# Mutating an antibody Fv against the FAD assembly factor SdhE

The target was SdhE from an unclassified Candidatus Kentron: MNEYAKLEWRCRRGMRELDLLLGRFLKSQYNSLTDVDRDLFTQFLEEPNEKIMACLLGNAIPDDRYTDLIERIRAHGVVAST

The starting Fv was: VH: QVQLQESGPGLVKPSETLSLTCTVSGFSFSGYSWHWVRQAPGKGLEWLGVILDEENPFYNTPFTSRLTISVDTSKNQFSLKLSSVTAADTAVYYCARITQQGETHWGQGTLVTVSS VL: EIVLTQSPDFQSVTPKEKVTITCRASQSVRSYLHWYQQKPDQSPKLLIKHASTLDSGIPSRFSGSGSGTDFTLTINSLEAEDAATYYCQQDYGDDETFGQGTKLEIK

Here is the predicted structure of the unmutated complex.
Amino acid sequence: MNEYAKLEWRCRRGMRELDLLLGRFLKSQYNSLTDVDRDLFTQFLEEPNEKIMACLLGNAIPDDRYTDLIERIRAHGVVAST
Amino acid sequence: QVQLQESGPGLVKPSETLSLTCTVSGFSFSGYSWHWVRQAPGKGLEWLGVILDEENPFYNTPFTSRLTISVDTSKNQFSLKLSSVTAADTAVYYCARITQQGETHWGQGTLVTVSS
Amino acid sequence: EIVLTQSPDFQSVTPKEKVTITCRASQSVRSYLHWYQQKPDQSPKLLIKHASTLDSGIPSRFSGSGSGTDFTLTINSLEAEDAATYYCQQDYGDDETFGQGTKLEIK
């Protein structure tokens, strides 16, 4: 099972808004990510769902290493609010 | 608490099919990856394959012609079938569950001996 | 197939000393490298995920480092309970593979 398929499965957290945000980001940005960015995304996906939600959908202050990644996920994981 | 338990015959004859079941207590199959790993006596660990929460198995390449991994959600079980066994298939067989977050849970393992 | 080669195969160590185990991959696995501990007659136990992240409940004397092809597991102050066989494992390739194992014994 290739990396994209593994990451696609790992983005399915069972939470509609989170699944849409992570899934759309992965689909649109995977090919443009560097290996470092992909590894950082993999590490981010190891965080608990509530932490991921708080960082992406709420106001939690991210770990410094995730700041740019989180901005990219928010920018490219289109939210239905538009 | 997740508990995984391997079960099946401890002795299998050469050329026959090794069949094992992993019984999982207390939850749904979705949201997890389900692995089979084996360890020949005195040897290291060998990954056999995985099935995702949707019945999508992926097999270690040397085993693709002999290995079947399947799920029976009505019995809370996932299964391994390894056809055409030889003495080289003698091992302790483990089932394991891994979450999207990388948490792992392993069964206790069951020894299967291939002998005439 | 991505082959993982561990070094050493066996090491006899004194308590409280620092232990280093290496794992080299035949091709890059980036950070998809994990470390397991296995005691006799027990199931493997995850120690380190994605090269350097300690699994929940693992003592801080364990650490992992590396990326690409060269990885290290370190036990900074060995305790008697750390006598076990250690495996690196990769899941970057289509087939997951384990290293051949490193057995640690107490002197």

Residues are numbered sequentially along each chain, not by an antibody scheme. Binder residues carry the prefix VH or VL, and unprefixed residues belong to the target. All structures and binding outcomes were estimated by computation, and none was measured.

The site combined greasy side chains (M1, W9), a basic stretch (K6, R10, R12, R13) and an acidic group (E3, D35, D39, E46). In the starting model, VH covered M1, W9 and the nearby arginines. The first two VL loops faced the acidic residues and T42, while CDR-L3 lay against M1 and K6.

## VH F58M and VL Y32R

The first candidate replaced two aromatics. VH F58 in CDR-H2 had rested on M1, while VL Y32 in CDR-L1 had lain against E3 and hydrogen-bonded to E3 and T42. When the mutations were introduced, predicted binding declined, and the starting design remained the parent sequence. No reliable pose emerged to show which mutation was responsible.

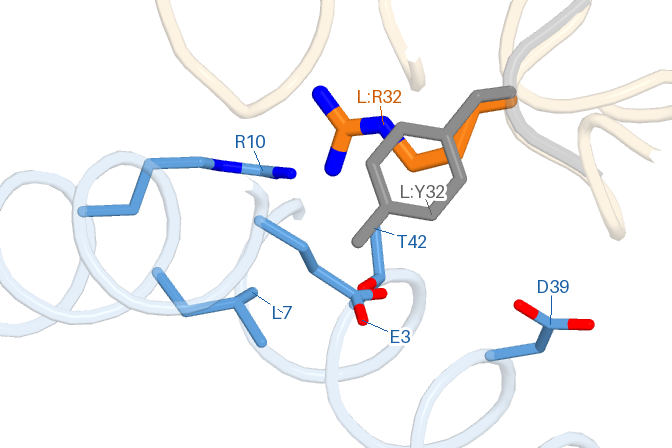
VL Y32R is overlaid on the parent pose near E3, D39 and T42, with the old side chain gray, the new one orange and target residues blue. Throughout, dashed lines are the polar contacts of just the one model drawn; some don't hold up in repeat predictions, and the text doesn't count them.

## VH Q101I, VL R30Y and VL D91E

VH Q101 had touched R13 and hydrogen-bonded to N49. VL R30 had formed salt bridges with E3, D35 and D39, and the VL D91 backbone had bonded to K6. Mutating all three seemed to diminish predicted affinity, so the parent sequence was kept. The complex was too uncertain for new contacts to be assigned.

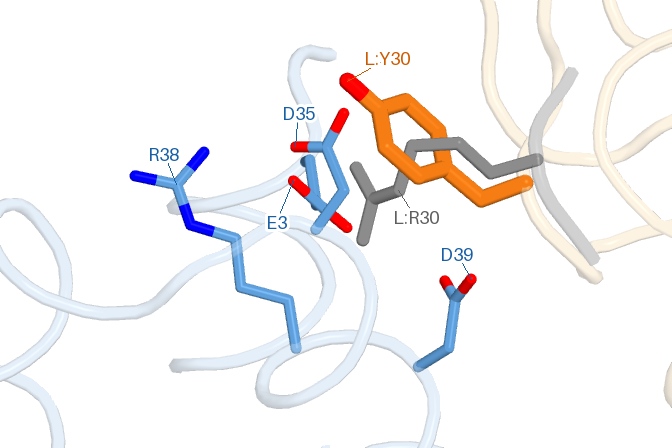
VL R30Y is overlaid on the parent pose beside E3, D35, R38 and D39.

## VH Y32V, VH E54D and VL R30Y

VH Y32 had only grazed W9, VH E54 had made no lasting contact, and VL R30 had held its salt bridges close to the like-charged R38. Carrying these mutations, the binder was about unchanged in predicted binding, and they were not retained.

The pose shifted. VL Y30 hydrogen-bonded to D39 and lay against D39 and Q43, while VH D53 exchanged its bond to W9 for a salt bridge with R12. The mutated VH residues stayed peripheral. The new contacts may have offset the lost salt bridges.

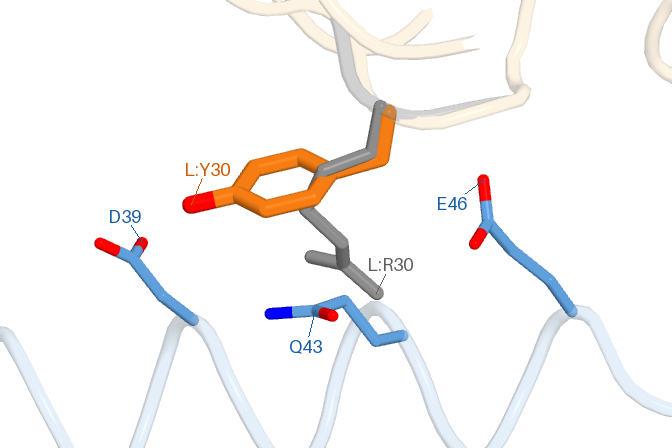
VL R30Y is shown near D39, Q43 and E46, with the parent overlaid on the new pose.

## VH Q100Y, VL R30K and VL D94A

VH Q100 in CDR-H3 had pressed against W9 and R10 and hydrogen-bonded with R10 and R12. VL R30 had paired with the acidic group, and VL D94 had shared a backbone-to-backbone bond with M1. Computed binding after these mutations was far weaker, and the candidate was dropped. Tyrosine may have fitted poorly in glutamine's polar network, but with three changes and no dependable pose, this remained conjecture.

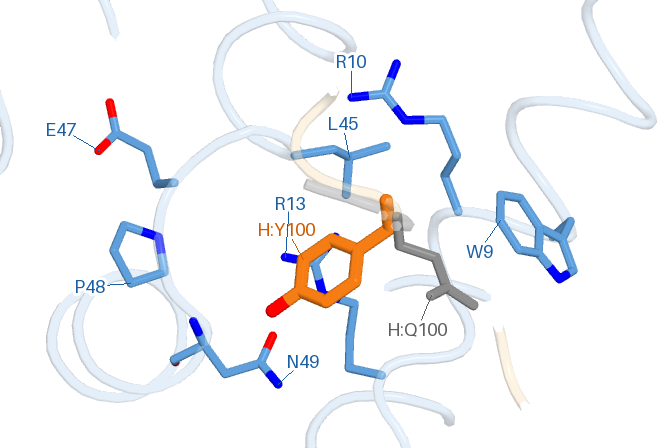
VH Q100Y is overlaid on the parent pose among W9, R10, R13 and N49.

## VL D91E

VL D91 in CDR-L3 had bonded to K6 through its backbone. Lengthening its side chain by one methylene was expected to strengthen the complex, and this candidate became the parent sequence. VL E91 kept the same bond, while VH D53 lost its bond to W9, so the contacts did not explain the gain.

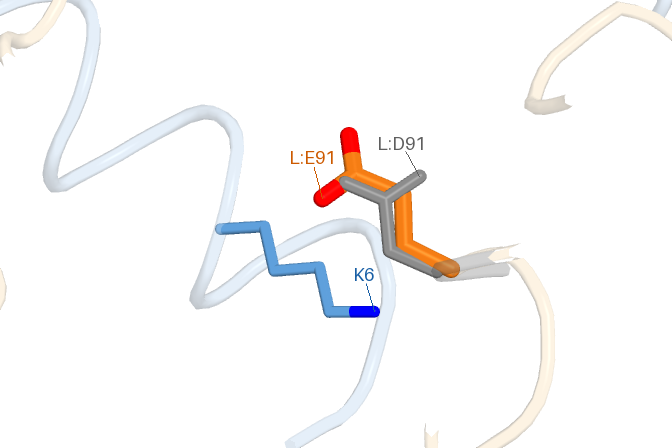
VL D91E is shown beside K6.

## VH Y32A, VH F58D and VL Y92I

VH Y32 and VL Y92 had merely brushed W9 and K6, respectively, and VH F58 had rested on M1. When these mutations entered the parent sequence, predicted binding improved, and all three were carried forward.

VH D58 still touched M1 and added a hydrogen bond to its backbone, which a phenyl ring cannot form. VL I92 settled against E3, and VH A32 remained marginal. VH D53 regained its bond to W9, although VH Q100 lost contact with R10. A better grip on the target's N-terminal segment plausibly helped, but no single mutation could be credited.

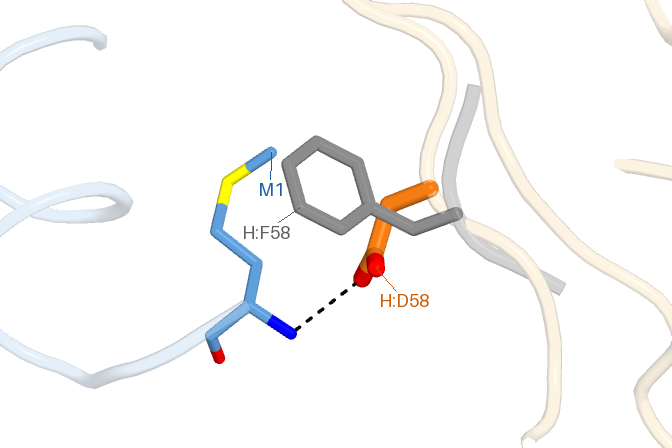
VH F58D is shown beside M1.

## VL Y32F and VL E91D

In the new parent sequence, VL Y32 had contacted D39 and T42 and hydrogen-bonded to T42. VL E91 had acquired a salt bridge with R10 alongside its backbone bond to K6. The two mutations seemed to enhance predicted affinity greatly, and both were kept, returning VL position 91 to aspartate.

VL F32 lay on T42 without the hydrogen bond. VL D91 gave up the salt bridge but still bonded to K6, and the VL I92 backbone now did so too. Removing the hydroxyl or shortening the acid may have let CDR-L3 settle around the lysine. Since glutamate had earlier been favored, either VL Y32F drove the gain or the preference at VL position 91 depended on its neighbors.

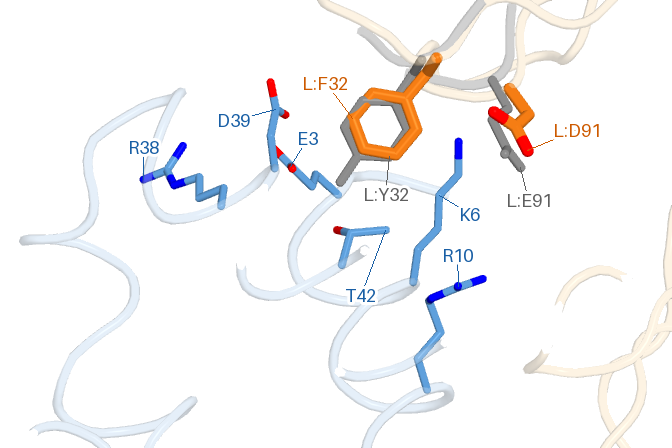
VL Y32F and VL E91D are shown with K6, R10, D39 and T42.

## VH D58S

VH D58 had touched M1 and bonded to its backbone. With serine there, the binder was essentially unchanged in modelled binding, so the parent sequence stood. VH S58 reproduced both contacts, suggesting that a short hydrogen-bonding side chain mattered more here than negative charge.

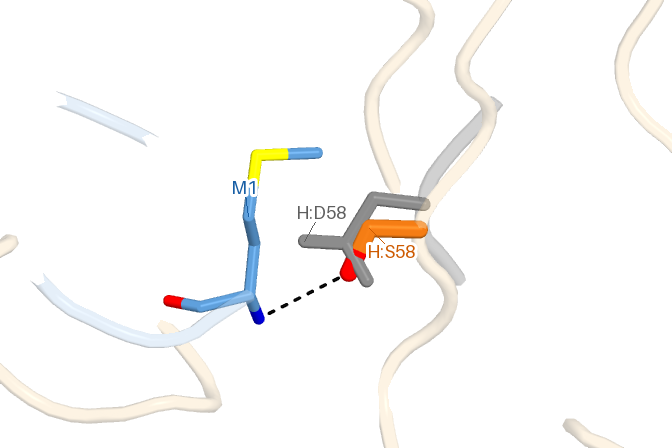
VH D58S is shown beside M1.

## VH L52W, VL G93D and VL D94I

VH L52 had spanned M1 and W9, while the backbones of VL G93 and VL D94 had bonded to K6 and M1, respectively. Predicted binding after their replacement was weaker, and the candidate was set aside.

VH W52 additionally reached K6, and VL D93 preserved its backbone bond. However, VL I94 touched M1 without bonding to it, and VL I92 lost its contacts with E3 and K6. The larger ring apparently did not compensate for a disturbed CDR-L3.

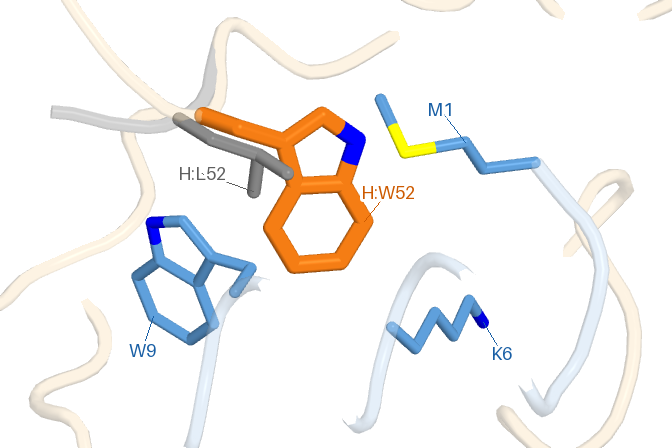
VH L52W is shown with M1, K6 and W9.

## VH D58F, VL R30Y and VL H50E

VH D58 had bonded to M1, VL R30 had paired with E3 and D39, and VL H50 in CDR-L2 had hydrogen-bonded to E46. These mutations were expected to weaken the complex severely and were discarded. No trustworthy pose was obtained, although removing a positive charge and adding a negative one opposite an acidic surface offered a plausible cause.

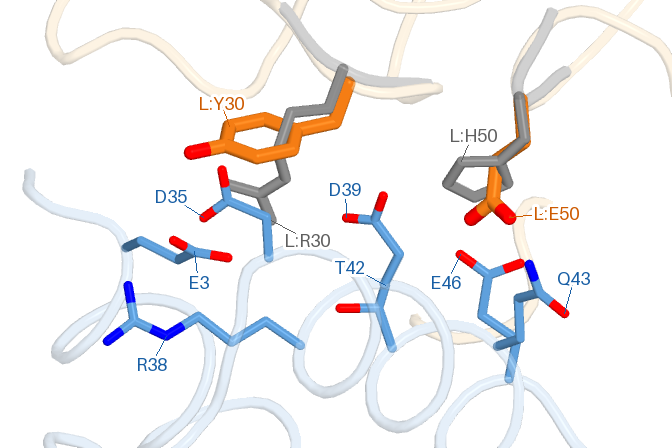
VL R30Y and VL H50E are overlaid on the parent pose near E3, D35, D39 and E46.

## VL D94L

VL D94 had joined its backbone to that of M1 by a hydrogen bond. When leucine alone was introduced, predicted binding declined sharply, and aspartate was retained.

VL L94 lay against K6 instead. Although VL D91 gained a salt bridge with K6, VH L52 lost contact with M1 and VH D58 lost its bond there. A residue that binds through its backbone can thus still depend on its side chain, perhaps for loop shape or for charge complementarity near K6 and the amino terminus.

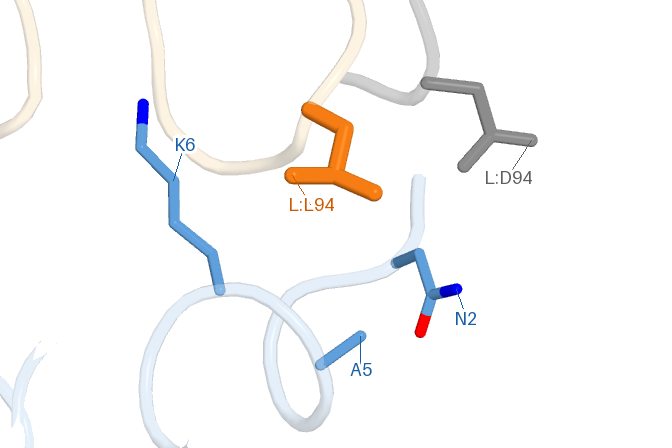
VL D94L is shown near N2, A5 and K6, with the parent overlaid on the new pose.

## VH D58F and VL D94P

Both binder aspartates had hydrogen-bonded to the M1 backbone. Replacing them seemed to diminish computed affinity greatly, and the parent sequence was kept. VH F58 only leaned on M1, while VL P94 scarcely reached M1 or K6. Proline restricts the backbone and lacks an amide hydrogen, and the loss of both bonds probably contributed.

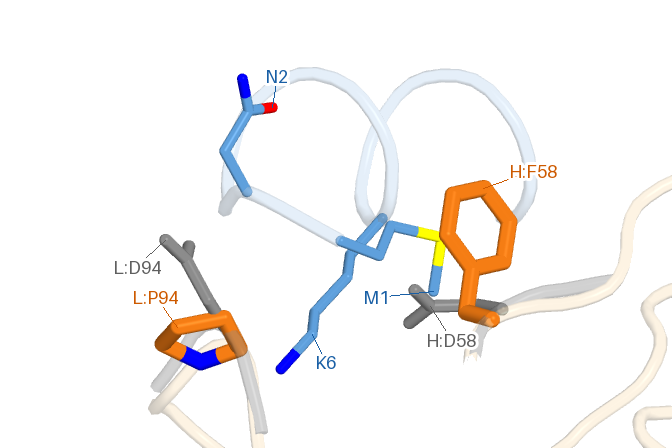
VH D58F and VL D94P are shown with M1, N2 and K6.

## VH G31K and VH A32R

VH G31 and VH A32 in CDR-H1 had only skimmed W9. Carrying lysine and arginine there, the binder was heavily impaired in predicted binding, and neither was adopted. The pose was unresolved, so repulsion from the target's basic stretch was only a possible explanation.

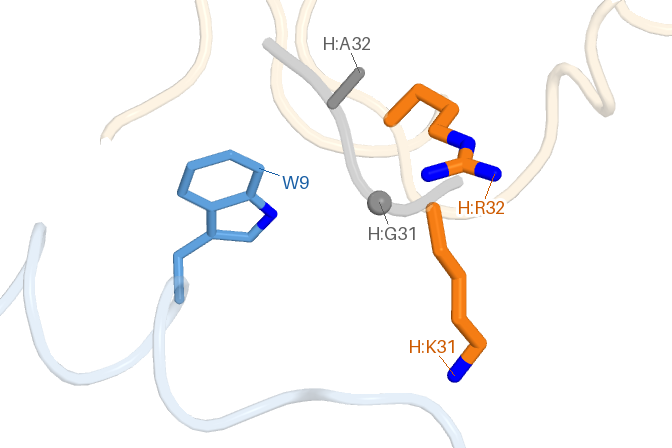
VH G31K and VH A32R are overlaid on the parent pose beside W9.

## VH G31L, VH S33T and VH D58E

VH G31 had brushed W9, VH S33 had rested against it, and VH D58 had bonded to M1. Modelled binding after these mutations was much weaker, and the candidate was dropped.

VH L31 reached R13 and VH T33 stayed on W9, but VH E58 touched M1 without the hydrogen bond. Glutamate may have been too long for that bond, although the added bulk in CDR-H1 could also have contributed.

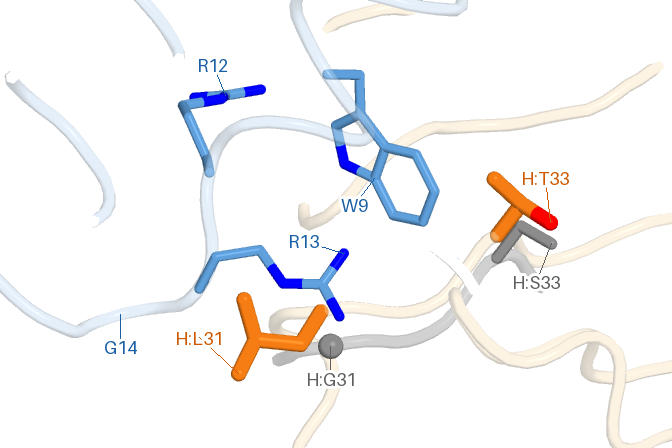
VH G31L and VH S33T are shown with W9, R12 and R13.

## VL F32S, VL I92R and VL D94F

VL F32 had covered T42, VL I92 had engaged E3 and K6, and VL D94 had bonded to M1. These mutations were expected to weaken the complex greatly and were not kept.

VL S32 made no persistent contact, and VL R92 hardly reached E3 or K6. VL F94 preserved the backbone bond to M1, so that bond alone was evidently insufficient. Lost packing or the lost charge of VL D94 may have been responsible.

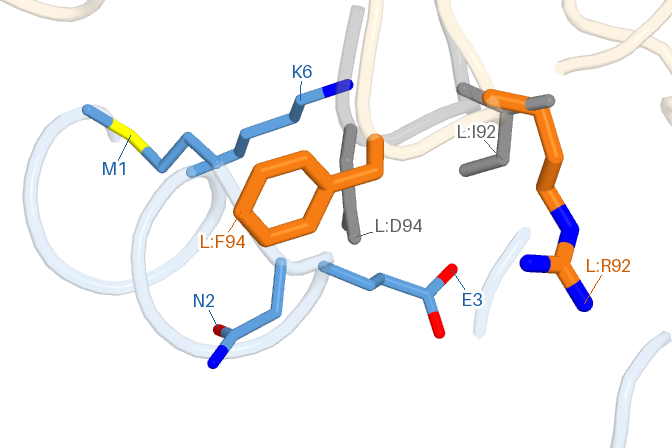
VL I92R and VL D94F are shown with M1, E3 and K6.

## VH Y32A, VH F58D, VL Y32F and VL Y92I together

The best design carried these four mutations. Its interface was modelled with confidence, and it was predicted to bind far better than the starting Fv.

Its sequence was: VH: QVQLQESGPGLVKPSETLSLTCTVSGFSFSGASWHWVRQAPGKGLEWLGVILDEENPDYNTPFTSRLTISVDTSKNQFSLKLSSVTAADTAVYYCARITQQGETHWGQGTLVTVSS VL: EIVLTQSPDFQSVTPKEKVTITCRASQSVRSFLHWYQQKPDQSPKLLIKHASTLDSGIPSRFSGSGSGTDFTLTINSLEAEDAATYYCQQDIGDDETFGQGTKLEIK

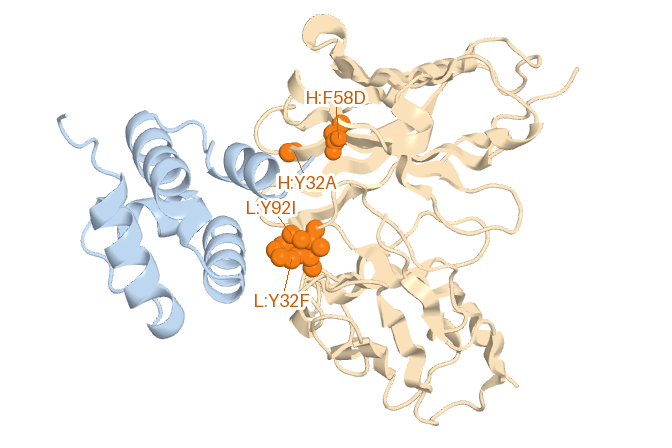
The final complex is shown with the target pale blue, the binder pale orange and the side chains that differ from the start as orange spheres.

## What the predictions favored against SdhE

The predictions favored a binder that held M1 and K6 with hydrogen bonds. M1 was best served by a short polar residue at VH position 58, aspartate or serine, together with VL D94. K6 was held by the backbones of VL D91, VL I92 and VL G93.

Nonpolar packing came from VH L52 on M1 and W9, VL F32 on T42 and VL I92 on E3. The polar VH S33, VH D53 and VH Q100 surrounded W9, while VL R30 and VL H50 complemented the acidic surface. Tyrosine at VL position 30 was tolerated in one candidate, with a shifted pose.

The predictions disfavored nonpolar replacements for VL D94, the only penalty isolated by a single mutation. Less certainly, because other changes accompanied them, they argued against basic residues at VH positions 31 and 32, glutamate at VH position 58 or VL position 50, tyrosine at VH position 100, and loss of the aromatic ring at VL position 32.